User: The target is the NIF system FeS cluster assembly NifU N-terminal domain-containing protein from Hyphomicrobiales.

Target sequence: MSDNIYSDKILEYAAHISRIGRLNNPDATSKKQAHPCGSTITVDLKVEDHIVIDFAHEIHACVLGQASASLLASHIIGQTTQDLKILRKVIYQMLTQDGPSPQAPFEDFSCLQPIKDYKVRHAATLLPFDATIDCIQQIEENKCSNHSFDKKK

Starting nanobody, numbered sequentially: QLQLQESGPGLVKPSETLSLTCTVSGGSVSDSSFAWGWIRQPPGKGLEWIGDINVLVRPNYNPSLENRVTISVDTSKNQFSLKLSSVTAADTAVYYCARGNFLSEAGLLFDVRGQGTLVTVSS

Every structure and effect on binding here is a computational prediction, not a measurement.

In the first round, is binding lost with the binder replacement Val57→Tyr?

Advisor: No, predicted binding improves, and this becomes the template. In CDR2, tyrosine keeps valine's packing against target Val90 and Pro100 and its backbone hydrogen bond to target Gln103. Binder Phe102 also gains contact with target Gln93, which may contribute.

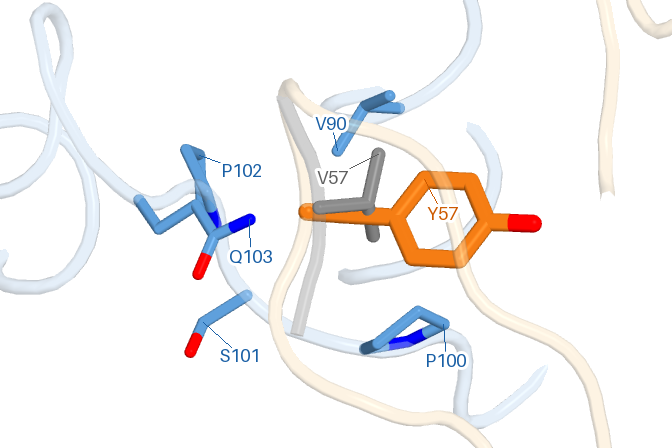
Val57→Tyr, with the old side chain gray, the new one orange and target residues, including Val90 and Pro100, blue. These views use one predicted model apiece and draw its polar contacts as dashes; the text goes by what most predictions agree on, which may be fewer bonds.

User: Following Tyr57→Phe + Glu105→Asn, how does the binder compare with the template?

Advisor: It is predicted to bind far worse, with no reliable placement on the target. Position 57 loses only a hydroxyl, and Glu105 in CDR3 has no steady target contact, so the contacts don't explain the drop.

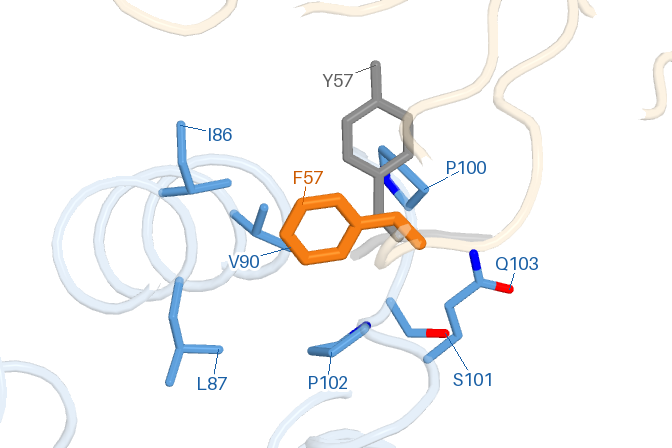
Tyr57→Phe overlaid on the template's pose, near target Val90 and Pro100.

User: What would you anticipate from Tyr57→Ala?

Advisor: A large predicted decline, with no dependable pose. Alanine removes the ring lying against target Val90 and Pro100, packing that this particular template may rely on.

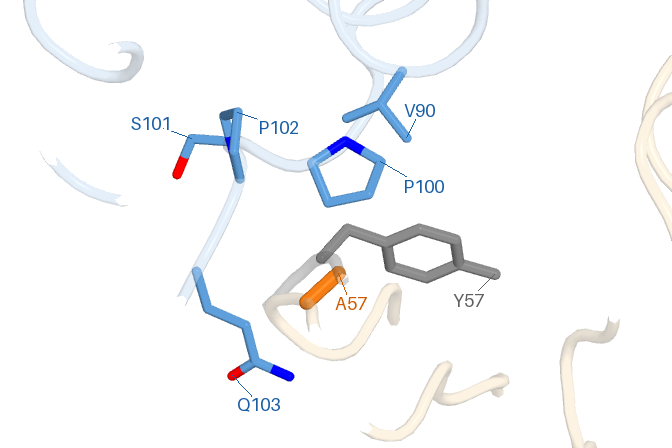
Tyr57→Ala in the template's pose, beside target Val90 and Pro100.

User: Weaker or stronger: the binder with Arg58→Asn?

Advisor: Much weaker in the prediction, and its placement is uncertain. Arg58 in CDR2 pairs backbones with target Ser101 and rests against target Gln103. Asparagine could make the same backbone bond, which suggests that the arginine side chain matters.

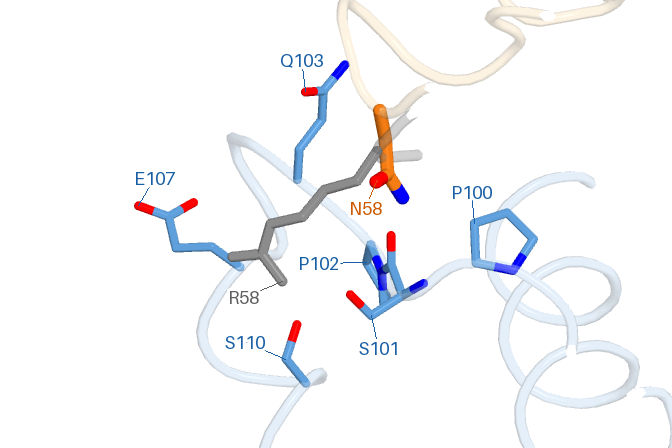
Arg58→Asn overlaid near target Ser101 and Gln103.

User: Is binding lost with Arg58→Tyr + Leu103→Gly?

Advisor: Yes, computed binding declines sharply, and no clear pose emerges. Besides replacing the arginine, this strips away the CDR3 leucine that sits against target Lys85 and Ile86. Either loss could be responsible.

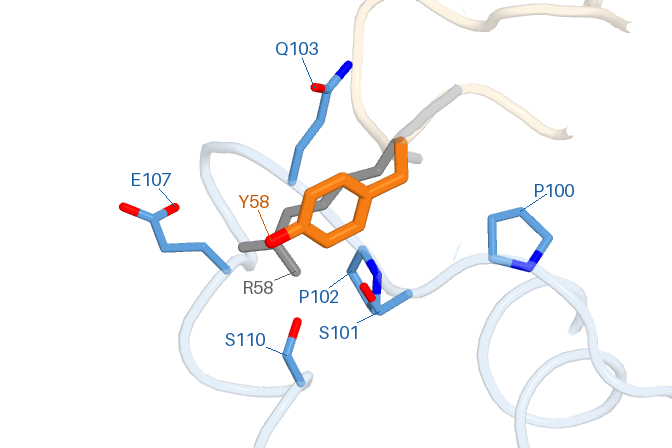
Arg58→Tyr in the template's pose, beside target Ser101 and Gln103.

User: How does Val55→Arg compare with the template?

Advisor: It is predicted to bind better and is carried forward alongside Tyr57. This CDR2 position keeps its backbone hydrogen bond to target Gln103 and adds a salt bridge to target Asp83. That charge pairing plausibly outweighs the loss of a hydrogen bond between binder Ser32 and target Gln82.

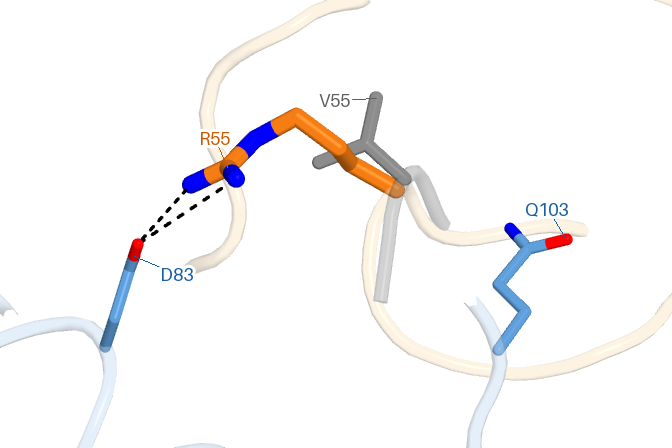
Val55→Arg with target Asp83 and Gln103.

User: What outcome would you expect from Ser32→Asp?

Advisor: A steep decline in modelled binding, without a trustworthy pose. Ser32 in CDR1 hydrogen-bonds to target Asp83, so aspartate would bring two negative charges together, and they probably repel.

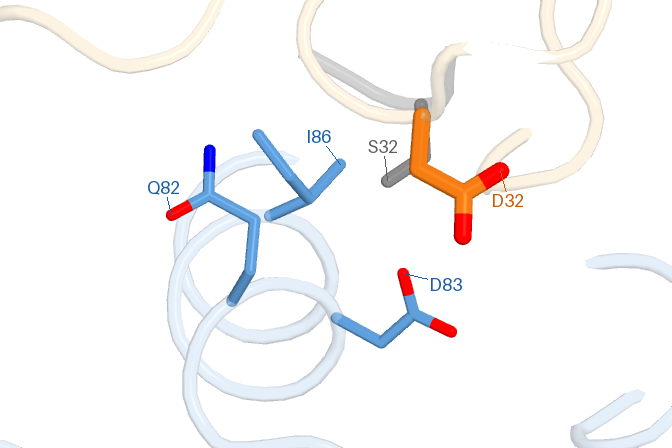
Ser32→Asp overlaid near target Gln82, Asp83 and Ile86.

User: Weaker or stronger with Ser33→Leu + Tyr57→Ala?

Advisor: Stronger, by prediction, and both replacements enter the template. Leu33 in CDR1, like serine, only grazes target Gln82 and Ile86, but binder Asp31 and Ser32 gain hydrogen bonds to Gln82. Ala57 keeps target Val90 and the backbone bond to Gln103 while giving up Pro100, and binder Phe102 loses target Gln93.

The same alanine fares badly in round three, so its effect appears to depend on context. Leu33, Arg55 or both could make the difference.

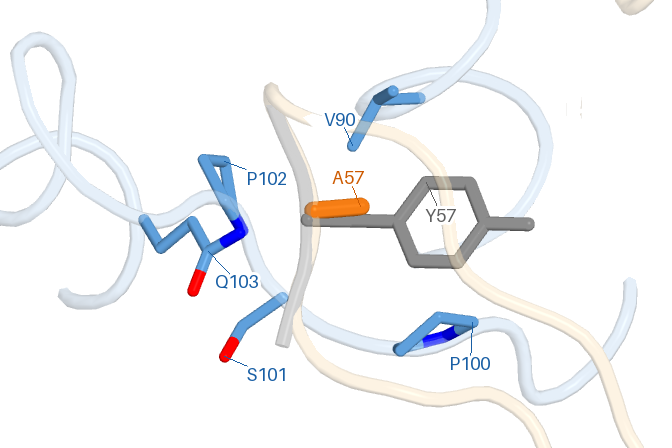
Tyr57→Ala with target Val90, Pro100 and Gln103.

User: Is binding lost with Arg58→Gly?

Advisor: Yes, predicted binding declines. Glycine loses the hydrogen bonds to target Ser101 and merely brushes Gln103. Binder Arg55 and Ala57 also lose their backbone bonds to Gln103, and Ala57 leaves target Val90. Glycine's flexibility may loosen this whole stretch of CDR2.

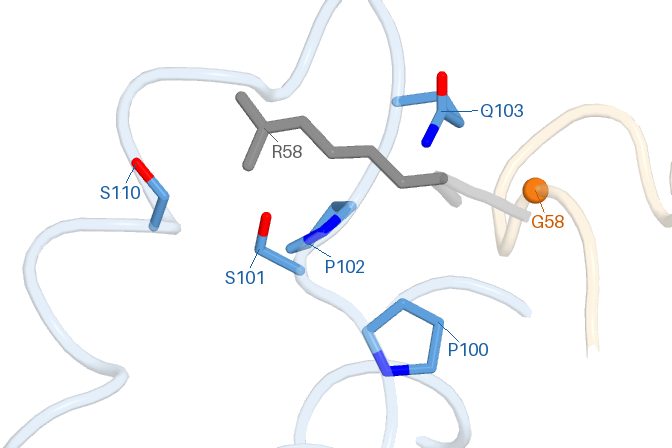
Arg58→Gly with target Ser101 and Gln103.

User: Following Ser32→Leu, how does the binder compare?

Advisor: It is computed to bind far worse than the template and cannot be placed reliably. Leucine's side chain cannot reproduce serine's hydrogen bonds to target Gln82 and Asp83. Together with the aspartate result, this suggests a need for something small, polar and uncharged.

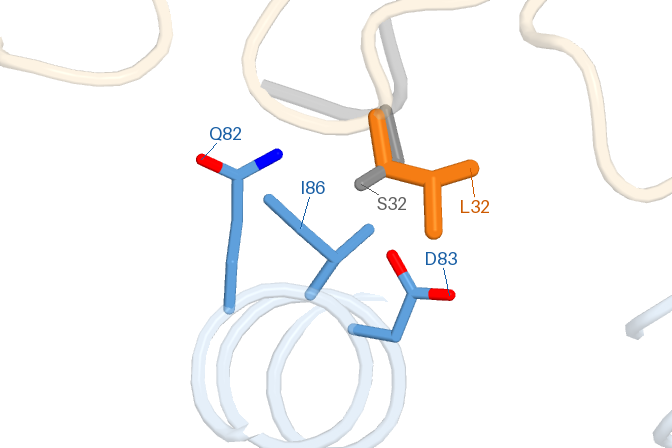
Ser32→Leu in the template's pose, beside target Gln82 and Asp83.

User: What would you anticipate from Arg55→Gln + Arg58→Lys?

Advisor: A large predicted decline, leaving the pose unresolved. Glutamine lacks the charge for the salt bridge to target Asp83, while lysine stays positive but may not match arginine's hydrogen bonding to target Ser101. This round cannot separate the two effects.

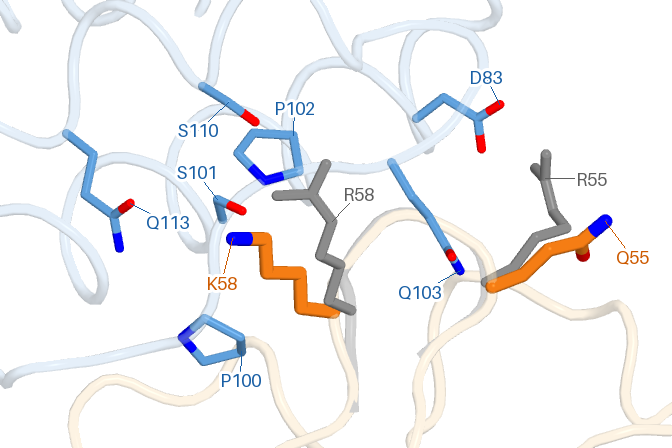
Arg55→Gln + Arg58→Lys overlaid near target Asp83, Ser101 and Gln103.

User: Weaker or stronger: Leu56→Ile?

Advisor: Neither: predicted binding is about the same, so the template keeps leucine. Isoleucine preserves this CDR2 position's packing against target Asp83, Ile86 and Phe106 and its backbone pairing with Gln103. It also reaches target Leu87 and Val90, with no evident benefit.

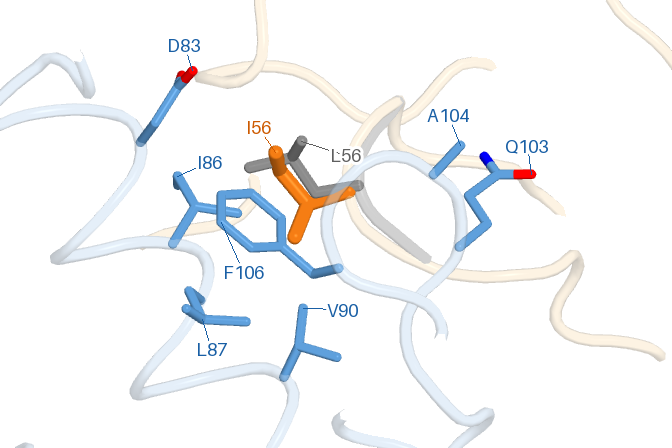
Leu56→Ile among target Ile86, Leu87, Val90 and Phe106.

User: Is binding lost with Asn54→Ser + Phe102→Tyr?

Advisor: Yes, modelled binding declines. In CDR2, position 54 goes from glancing contact to a backbone hydrogen bond with target Gln103, and Arg58 gains a bond to the backbone of target Pro102. In CDR3, Tyr102 still lies against target Ile86 and Val90 but loses phenylalanine's packing and backbone bond with Lys89. Binder Ser104 also loses Lys89, and binder Leu103 loses target Lys85. The CDR3 losses may outweigh the gains, though neither replacement is tested alone.

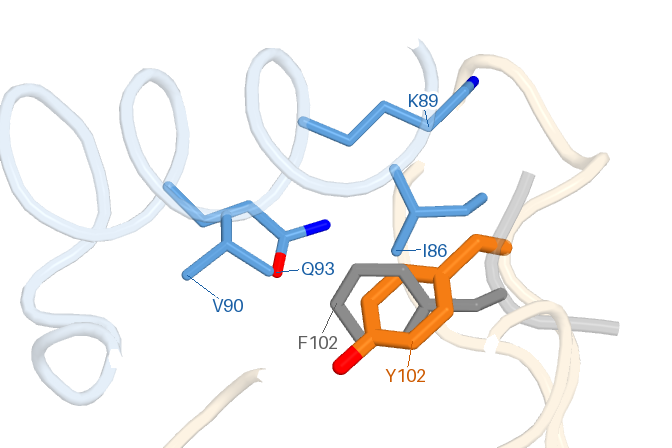
Phe102→Tyr with target Ile86, Lys89 and Val90.

User: How does Asn54→Tyr + Leu56→Ile compare with the template?

Advisor: It is predicted to bind far worse, with no convincing pose. Since Ile56 alone is tolerated, suspicion falls on Tyr54. Asparagine there only skims target Ile86 and Gln103, and a bulky ring may not fit.

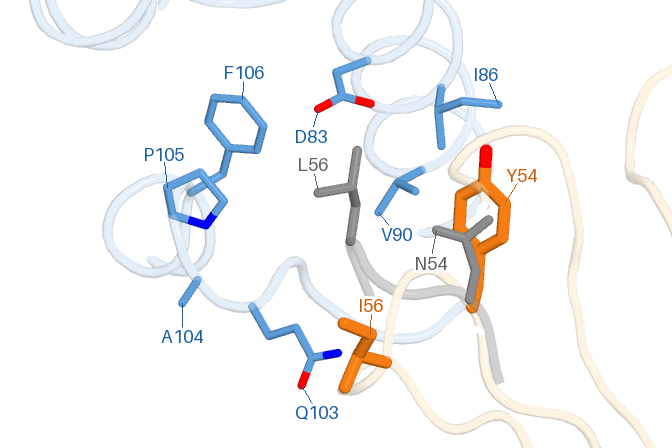
Asn54→Tyr + Leu56→Ile overlaid near target Ile86, Gln103 and Phe106.

User: What would you expect from Leu103→His?

Advisor: A large drop in computed binding, and an uncertain placement. The binder's leucine nestles against target Lys85, Ile86 and Lys89. The more polar histidine probably suits the isoleucine and the lysines' hydrocarbon stems less well.

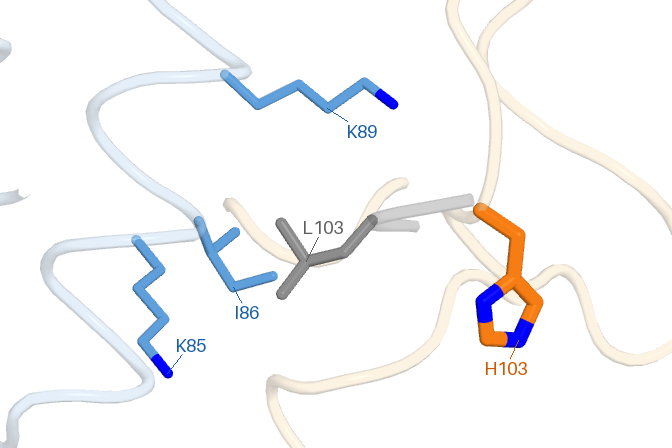
Leu103→His in the template's pose, beside target Lys85, Ile86 and Lys89.

User: Weaker or stronger with Leu56→Asn?

Advisor: Far weaker, by prediction, with no settled pose. Asparagine would put a polar amide against target Ile86 and Phe106. As leucine and isoleucine both serve here, hydrophobic character seems to be what counts.

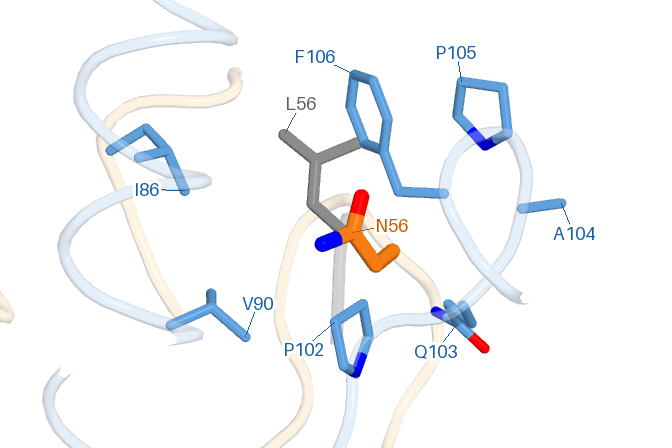
Leu56→Asn overlaid near target Ile86, Val90 and Phe106.

User: Is binding lost with Arg55→Asn?

Advisor: Yes, predicted binding falls steeply, and the pose becomes unreliable. Short, neutral asparagine cannot form the salt bridge to target Asp83. That may be only part of the cause, since earlier templates hold a pose with valine here.

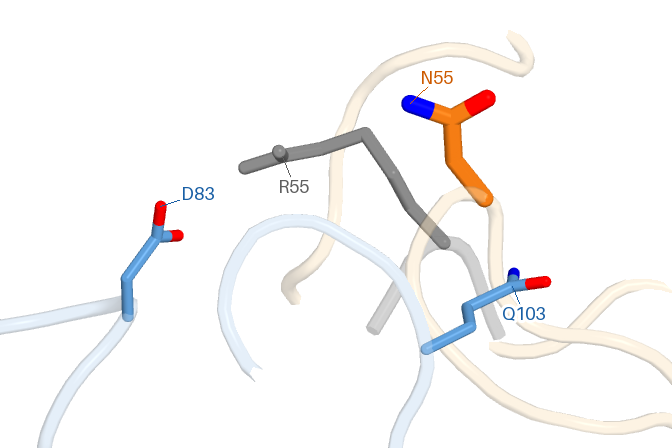
Arg55→Asn in the template's pose, beside target Asp83 and Gln103.

User: Which design comes out best overall?

Advisor: The template from round eight, which differs from the start by Ser33→Leu + Val55→Arg + Val57→Ala. It is predicted to bind far better than the start, with a confidently modelled interface.

Final sequence: QLQLQESGPGLVKPSETLSLTCTVSGGSVSDSLFAWGWIRQPPGKGLEWIGDINRLARPNYNPSLENRVTISVDTSKNQFSLKLSSVTAADTAVYYCARGNFLSEAGLLFDVRGQGTLVTVSS

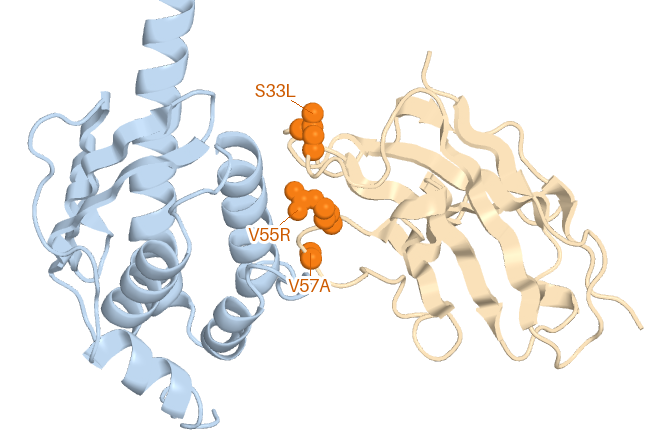
The whole final complex, with the target pale blue, the binder pale orange and side chains that differ from the start as orange spheres.

User: What does this target want from a binder?

Advisor: The predictions favor hydrophobic packing around the target helix bearing Ile86 and Val90: leucine or isoleucine at binder position 56, leucine at 103 and, less firmly established, phenylalanine at 102. Beside that patch, they favor binder Arg55 paired with target Asp83, and a small, neutral Ser32 bonding to target Gln82 and Asp83, with binder Asp31 also reaching Gln82.

Backbone hydrogen bonds tie CDR2 to the target loop at Ser101 and Gln103, and CDR3 to target Lys89. Arginine is the preferred residue at binder position 58, while the size suited to 57 depends on context, with alanine serving alongside Leu33 and Arg55.

The predictions argue against negative charge or hydrophobic bulk at binder position 32, polar side chains at 56 or 103, giving up either arginine, and probably a large ring at 54.